Client: The target is the HTH-type transcriptional repressor SmtB from Brevibacterium.

Target sequence: MRMARDAYPHLKFDDNGEPCIPDDLTDAQAIELTADIFKVLATPSRLRILLALSHSPLTVSELVLLTNLSQPLVSQHLRTLRNQRLVSVKRSGREAHYEVTDHHVTHIIQDALAHSAELCD

Starting minibinder: PPRGSPRWRRLMREFENLVEEFMEEFEAFQAYLESDEPDEELEEEYFMDIMDTASSQIGEEFESDEEFEEFEEDMRKAFKRIVKRRKQ

Structure prediction before any mutation:
């Protein structure tokens, strides 16, 4: 009788002969949330906004200037990003500054852009 | 600027124009405007979204936060009137 470990030499098995499953593969909720983040990131306009915010907190008017998107479109994207907890707003007096709340996501975007730029060579 | 002055009226028209731009391009706001049921909390959230643009641009015209707060209340009233007309 052939043991499963013999058929799958790159997998690790525990003392009971069951495959060792990395903890991150067993966290179905974290996986679903991660997929939702990628769905939000799949919009070029939202990527541009997140990239701009990765450099510093910005107002809507500053985002409009940097991205050349309309004010309502920037506000729509910021609302989507806030609902996903990827950005937050800090209002002080007459100014509202948006900022990134999760720098892991900005690193993912920056790495993806670096990869994509290499493909366009 | 004094309440009701030509400058005050110009700034209010700039705000109303901004609300119209949002009605044309802000899809979540459009969906709310087309719904039957008023939702005061959600309307306030949309007002705040618009104010994130308006307060810095228009706020430069005012010398103090207190003076701007008076104008902000007029902006809120105008916003509510515009939303009420659009929802019929």
């Amino acid at each position: 009788m052939r043991m499963a470990r013999d058929a799958y030499p790159h997998l690790k098995f525990d003392d009971n002969g069951e495959p060792c499953i990395p903890d991150d593969l067993t966290d179905a909720q974290a996986i679903e949330l991660t997929a939702d983040i990628f769905k939000v990131l799949a919009t070029p306009s939202r990527l541009r906004i997140l990239l701009a915010l990765s450099h510093s907190p910005l107002t809507v008017s500053e985002l409009v200037l940097l991205t050349n998107l309309s004010q309502p479109l920037v506000s729509q994207h910021l609302r989507t990003l806030r609902n996903q907890r990827l950005v937050s707003v800090k209002r002080s007096g007459r100014e509202a500054h948006y900022e990134v709340t999760d720098h892991h996501v900005t690193h993912i975007i920056q790495d993806a852009l670096a990869h994509s730029a290499e493909l366009c060579d | 600027p004094p309440r009701g002055s030509p400058r005050w009226r110009r700034l209010m028209r700039e705000f109303e124009n901004l609300v119209e731009e949002f009605m044309e391009e802000f899809e979540a706001f459009q969906a709310y405007l087309e719904s039957d049921e008023p939702d005061e909390e959600l309307e306030e959230e949309y007002f705040m979204d618009i104010m994130d643009t308006a307060s810095s641009q228009i706020g430069e015209e005012f010398e103090s936060d207190e003076e701007f707060e008076e104008f902000e209340e007029d902006m809120r009233k105008a916003f509510k009137r515009i939303v009420k007309r659009r929802k019929q």

Consultant: Every structure and effect on binding here is a computed prediction, presumably a reasonable guess, but not a measurement.

Client: The first mutant changes binder Asp52 to Phe and Ser55 to Gln, both in helix 3. Asp52 rests against target Ala96 and Tyr98 and hydrogen-bonds to the tyrosine, while Ser55 touches target Arg94.

Consultant: The pair is predicted to weaken binding, and no reliable bound arrangement emerges. Phenylalanine cannot keep the side-chain hydrogen bond to Tyr98, which may matter, but either change could be responsible.

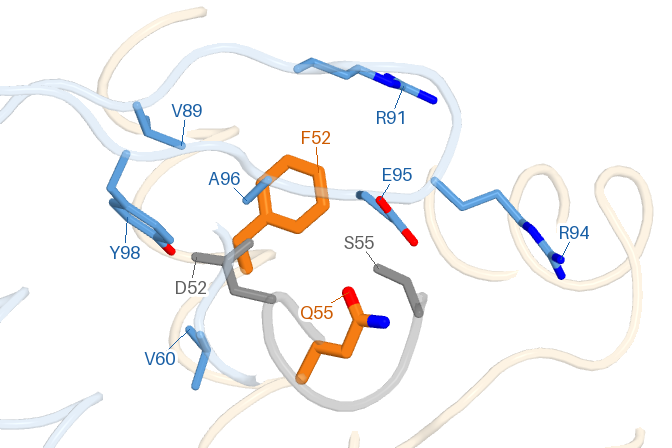
Binder Asp52 to Phe and Ser55 to Gln near target Arg94, Ala96 and Tyr98, with old side chains gray, new ones orange and target residues blue. Each close-up shows one of several predicted models, with close polar atoms joined by dashes; a bond that most other predictions lack is treated as absent in the text.

Client: What about binder Thr53 to Val? The threonine, also in helix 3, lies against target Gln71.

Consultant: The modelled interface deteriorates, and the binder's placement becomes uncertain. Valine is about the same size but has a methyl in place of the hydroxyl, so that polar group may be useful in the starting design.

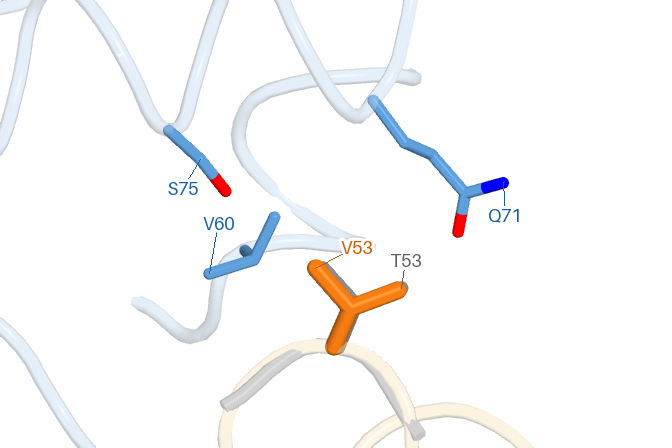
Binder Thr53 to Val beside target Val60, Gln71 and Ser75.

Client: Binder Glu72, in helix 4, has no consistent contact with the target. What happens with Glu72 to Asp?

Consultant: It is predicted to be severely damaging. There is no dependable complex, although the charge is unchanged and the side chain is only one carbon shorter. The contacts do not explain this.

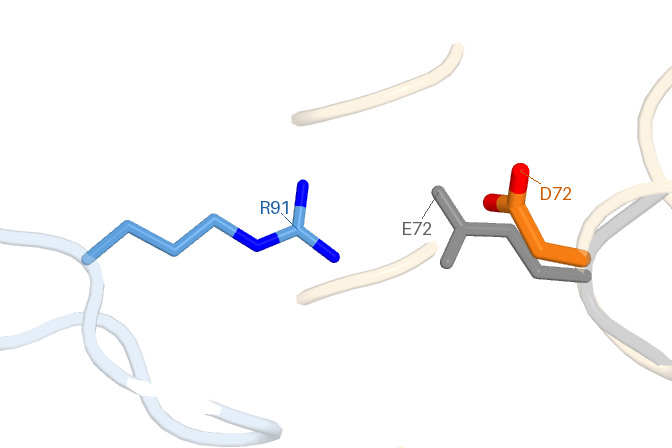
Binder Glu72 to Asp, overlaid on the earlier design's pose, with target Arg91.

Client: And binder Glu21 to Phe, in helix 1, where the glutamate only grazes target Pro72?

Consultant: That is predicted to impair binding, and the ring's contacts cannot be assigned. Aromatic rings can stack on proline, but this position may be too exposed to suit a large hydrophobic group.

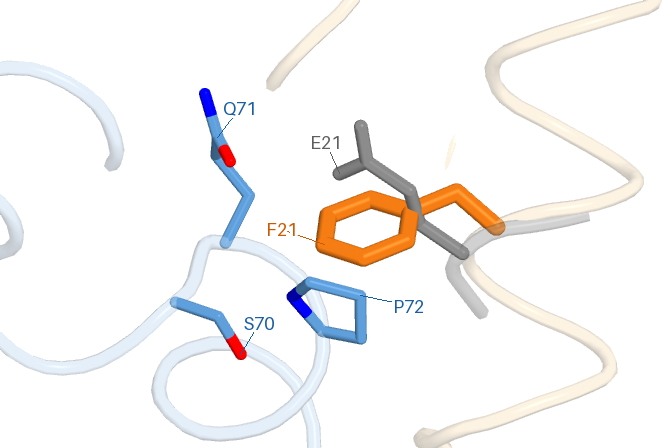
Binder Glu21 to Phe near target Ser70, Gln71 and Pro72.

Client: Next is binder Asp52 to Pro, at the position that meets target Ala96 and Tyr98.

Consultant: The modelled interface deteriorates sharply, leaving no convincing fit. Proline lacks the backbone NH that a helix needs, so it probably distorts helix 3 as well as removing the hydrogen bond to Tyr98.

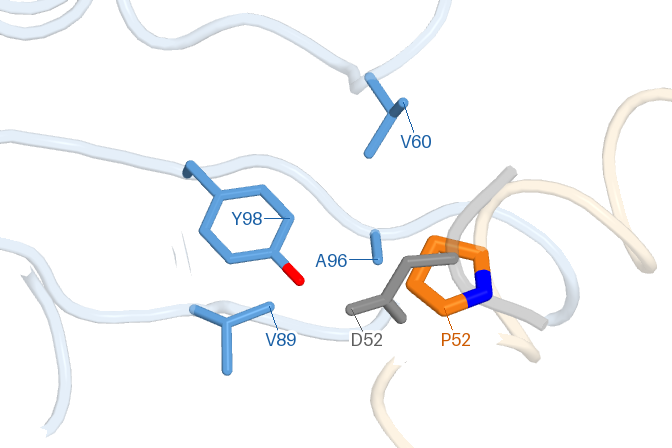
Binder Asp52 to Pro with target Val60, Val89, Ala96 and Tyr98.

Client: In helix 1, binder Phe22 sits against target Gln71, Pro72 and Ser75. How does Phe22 to Met fare?

Consultant: It is predicted to weaken binding greatly, and the binder has no settled position. Methionine is still hydrophobic, which suggests that this stretch of target helix favors the broad, rigid face of a ring.

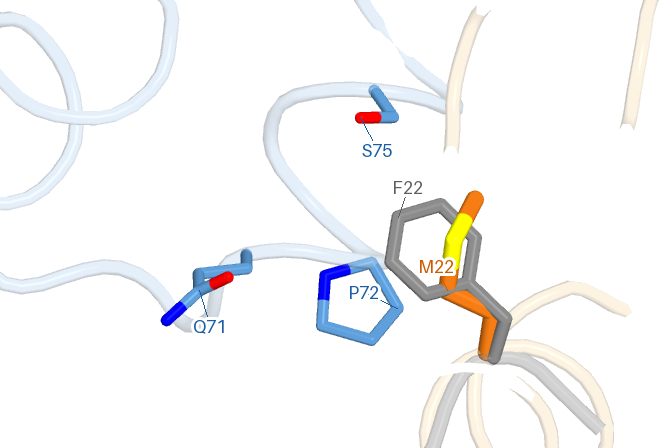
Binder Phe22 to Met, overlaid on the earlier pose, with target Gln71, Pro72 and Ser75.

Client: What of binder Phe26 to Gln? This loop residue follows helix 1 and touches target Ser75, Gln76 and Arg79.

Consultant: Predicted binding is badly impaired, with no trustworthy contacts to inspect. The ring plausibly covers the nonpolar parts of those target side chains, a job that a polar amide would do poorly.

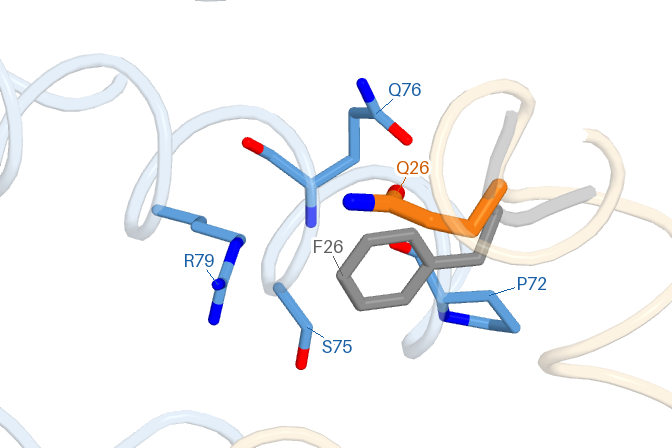
Binder Phe26 to Gln, superimposed on the earlier pose, with target Ser75, Gln76 and Arg79.

Client: Binder Gly59, in helix 3, hydrogen-bonds through its backbone to target Arg94. What does Gly59 to Leu do?

Consultant: The change is predicted to be damaging, and the docking becomes unclear. Leucine could in principle make the same backbone bond, so crowding or the loss of glycine's conformational freedom is a likelier cause.

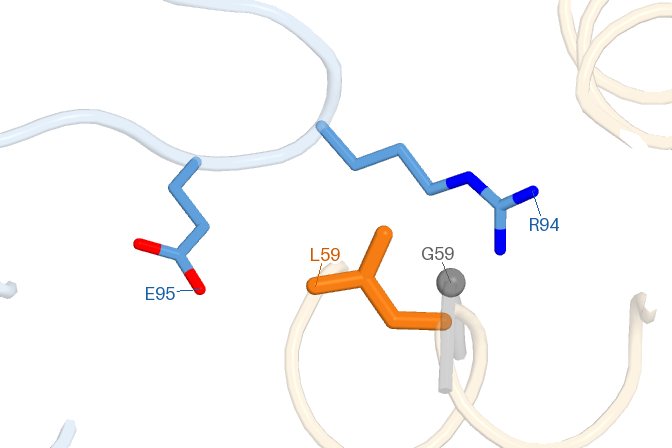
Binder Gly59 to Leu beside target Arg94 and Glu95.

Client: Suppose binder Phe22 to Thr comes with Met51 to Asp. Phe22 covers target Gln71, Pro72 and Ser75, while Met51, in helix 3, has no regular target partner.

Consultant: Together they are predicted to impair binding severely, and no clear complex forms. This fits a need for the ring at position 22, though a new charge at position 51 could also disturb the binder.

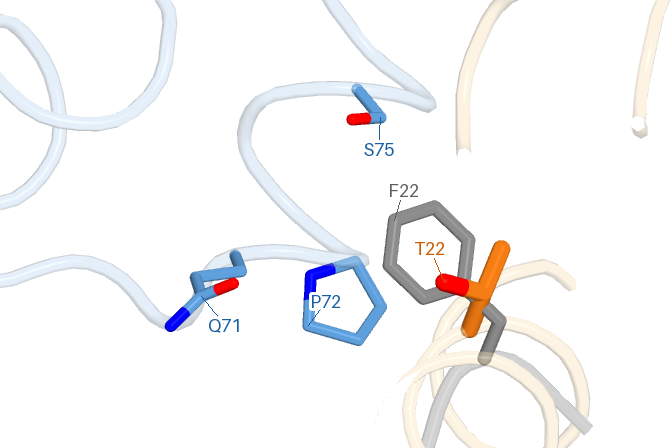
Binder Phe22 to Thr, overlaid on the earlier pose, with target Gln71, Pro72 and Ser75.

Client: How about binder Glu72 to Ile, back at the helix 4 position without a lasting target contact?

Consultant: The modelled interface deteriorates greatly and cannot be reliably placed. Since both aspartate and isoleucine fare poorly, glutamate may help support the binder's own helix, but the contacts offer no explanation.

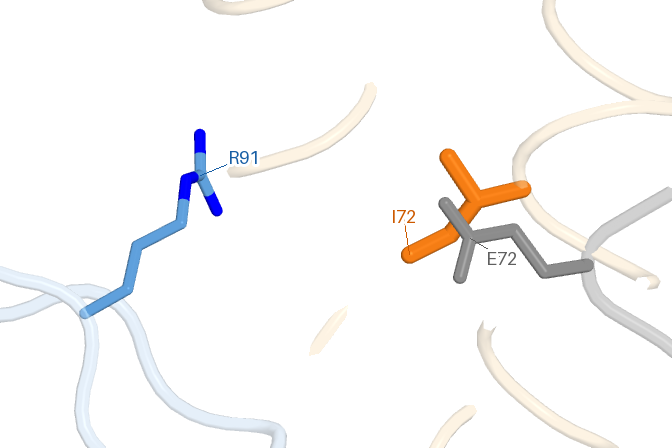
Binder Glu72 to Ile with target Arg91.

Client: Also in helix 4, binder Phe68 leans on target Arg94. What follows from Phe68 to Ala?

Consultant: It is predicted to be highly damaging, leaving the binding geometry unresolved. An aromatic face suits arginine's flat, charged end, and alanine probably removes that support. It may also leave a gap within the binder.

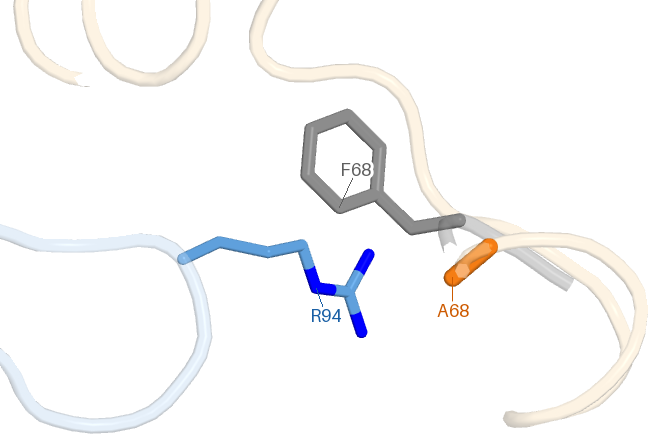
Binder Phe68 to Ala, superimposed on the earlier pose, with target Arg94.

Client: Now take binder Phe26 to Ile with Asp65 to Pro. Phe26 meets target Ser75, Gln76 and Arg79, and Asp65, in helix 4, forms a salt bridge with target Arg94.

Consultant: This mutant is predicted to weaken binding drastically, and its contacts are uncertain. Proline gives up the charge pairing and branched isoleucine may fit the loop poorly, but their effects cannot be separated.

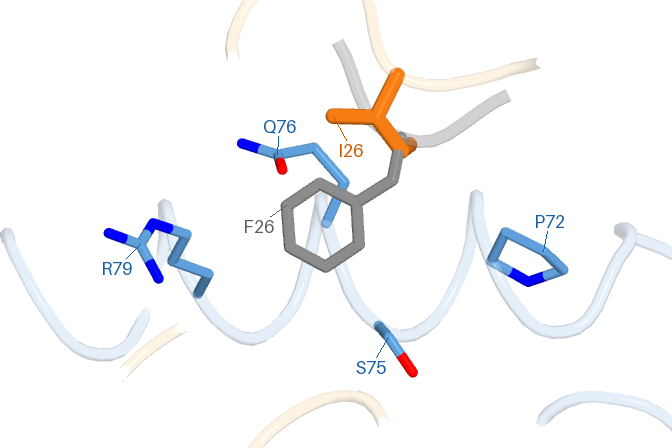
Binder Phe26 to Ile near target Ser75, Gln76 and Arg79.

Client: What about binder Phe26 to Asp with Gln57 to Glu? Phe26 has those same partners, and Gln57, in helix 3, just brushes target Ser61 and Gln71.

Consultant: The combination is predicted to be damaging, so the starting design is still the running best. Asp26 touches target Gln76 and forms a salt bridge with Arg79, while Glu57 hydrogen-bonds to target Ser61. Binder Glu45 switches from target Arg79 to Arg82, binder Thr53 reaches target Val60, and binder Phe22 loses target Gln71. The new polar contacts may not repay the lost hydrophobic cover, though neither change is isolated.

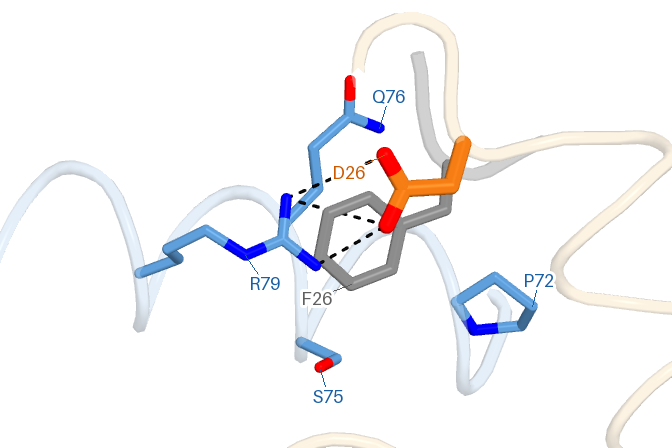
Binder Phe26 to Asp near target Ser75, Gln76 and Arg79.

Client: And binder Thr53 to Leu, at the helix 3 position against target Gln71?

Consultant: The modelled interface deteriorates severely, with no credible placement. Leucine fares worse than the smaller valine, which suggests that space here is limited.

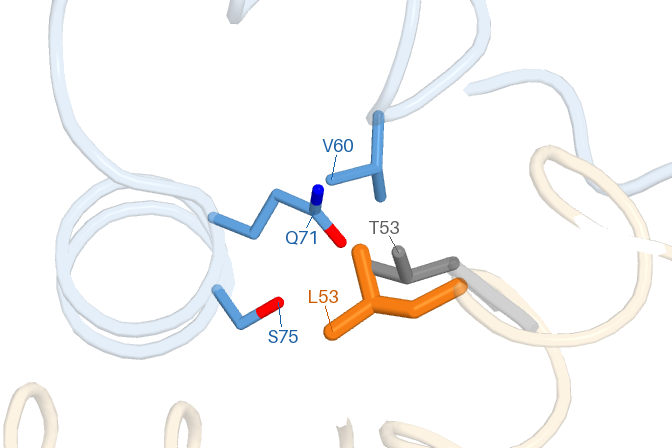
Binder Thr53 to Leu, overlaid on the earlier pose, with target Val60, Gln71 and Ser75.

Client: Binder Ala28, in helix 2, makes a backbone hydrogen bond to target Gln76. How does Ala28 to Asp turn out?

Consultant: It is predicted to strengthen binding, and this mutant becomes the running best. Asp28 keeps the backbone bond, adds a hydrogen bond and packing with target Gln76, and forms a salt bridge with target Arg79. Binder Asp49 also gains a bridge to target Arg91. The short acidic side chain probably helps by reaching complementary partners without sacrificing an existing contact.

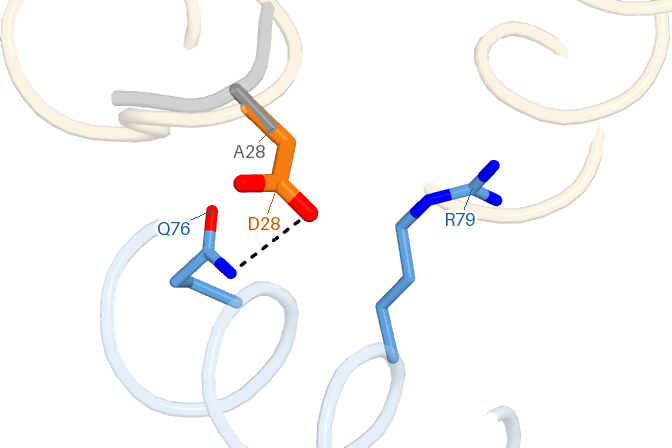
Binder Ala28 to Asp beside target Gln76 and Arg79.

Client: With Asp28 in place, what about binder Phe26 to Met, replacing the ring against target Ser75, Gln76 and Arg79?

Consultant: The change is predicted to be advantageous and joins Asp28 in the running best. Met26 still lies against target Gln76 and Arg79, though no longer Ser75, and binder Asp49 loses its bridge to target Arg91. The contacts alone do not explain the gain. Perhaps a flexible, unbranched hydrophobic chain preserves the cover while fitting better beside Asp28.

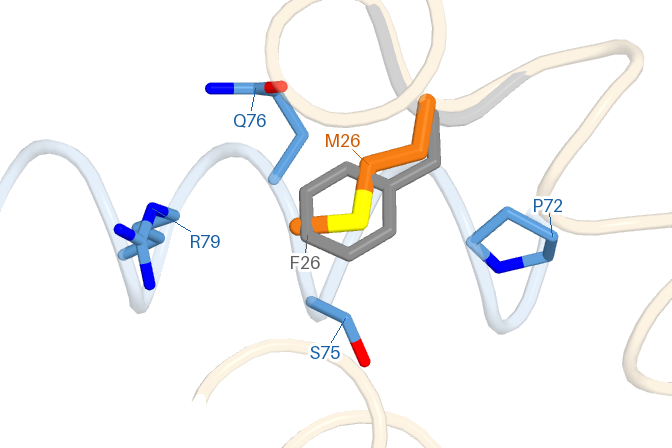
Binder Phe26 to Met near target Ser75, Gln76 and Arg79.

Client: Next come binder Tyr46 to Leu and Thr53 to Val, both in helix 3. Tyr46 rests on target Arg79, and Thr53 on target Gln71.

Consultant: The modelled interface improves, and both changes enter the running best. Leu46 only skims target Arg79, while Val53 keeps target Gln71 and adds Val60, a plausible hydrophobic match. Binder Ser55 loses a hydrogen bond to the backbone of target Arg94. Valine alone is predicted to be damaging in the starting design, so the gain could come from Leu46, from the pairing, or from valine behaving differently alongside Met26 and Asp28.

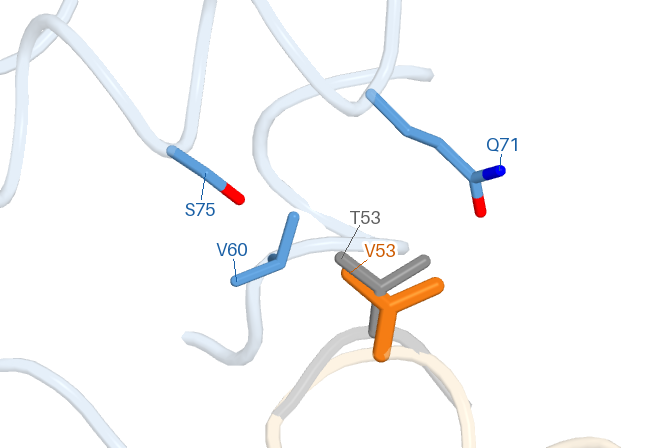
Binder Thr53 to Val with target Val60, Gln71 and Ser75.

Client: What happens with binder Glu25 to Leu and Glu45 to Gln? Glu25, in helix 1, hydrogen-bonds to target Ser70 and touches Pro72. Glu45, in helix 3, forms a salt bridge with target Arg79.

Consultant: They are predicted to impair binding greatly, so neither is kept. No dependable arrangement remains. Leucine cannot make the side-chain hydrogen bond and glutamine lacks the charge, so either loss, or both, could be the cause.

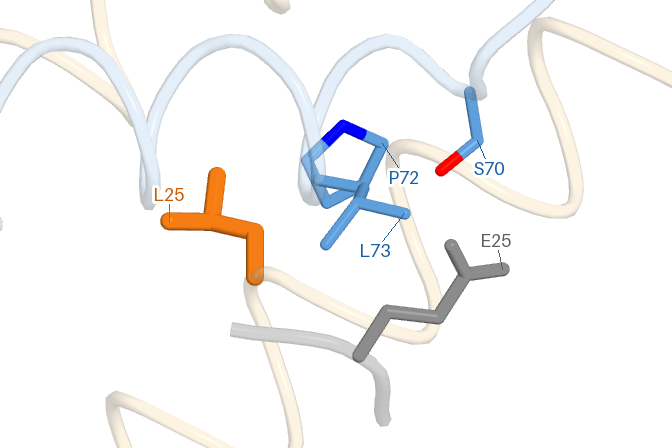
Binder Glu25 to Leu, overlaid on the earlier pose, with target Ser70, Pro72 and Leu73.

Client: Which design is best overall?

Consultant: The one carrying Ala28 to Asp, Phe26 to Met, Tyr46 to Leu and Thr53 to Val. Its interface is modelled with confidence and is predicted to be far better than the starting one.

Final sequence: PPRGSPRWRRLMREFENLVEEFMEEMEDFQAYLESDEPDEELEEELFMDIMDVASSQIGEEFESDEEFEEFEEDMRKAFKRIVKRRKQ

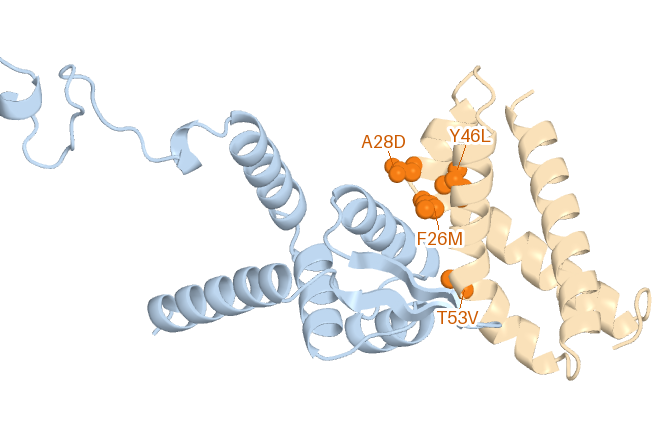
The whole final complex, with the target pale blue, the binder pale orange and side chains that differ from the start as orange spheres.

Client: So what does this target want from a binder?

Consultant: The predictions favor acidic side chains facing its arginines, with hydrophobic support alongside. Binder Asp28, Glu45 and Asp49 gather around target Arg79, and Asp49 also reaches target Arg82. Binder Asp52 engages target Arg91 and Tyr98. Target Arg94 is held by binder Asp65, the Phe68 ring and backbone hydrogen bonds from helix 3 and the following loop, where Gly59 is preferred to leucine.

Along the target stretch from Ser70 to Arg79, the favored binder has an aromatic ring at 22, a hydrogen-bonding glutamate at 25 and a hydrophobic residue at 26, preferably methionine when Asp28 is present. Binder position 53 suits a small side chain, with valine favored only in the company of the other retained changes.

The predictions argue against removing the binder's rings at 22 and 68, and against polar residues at 26, proline at 52, leucine at 53 or phenylalanine at 21. They also favor keeping binder Glu72, even though it has no consistent partner on the target.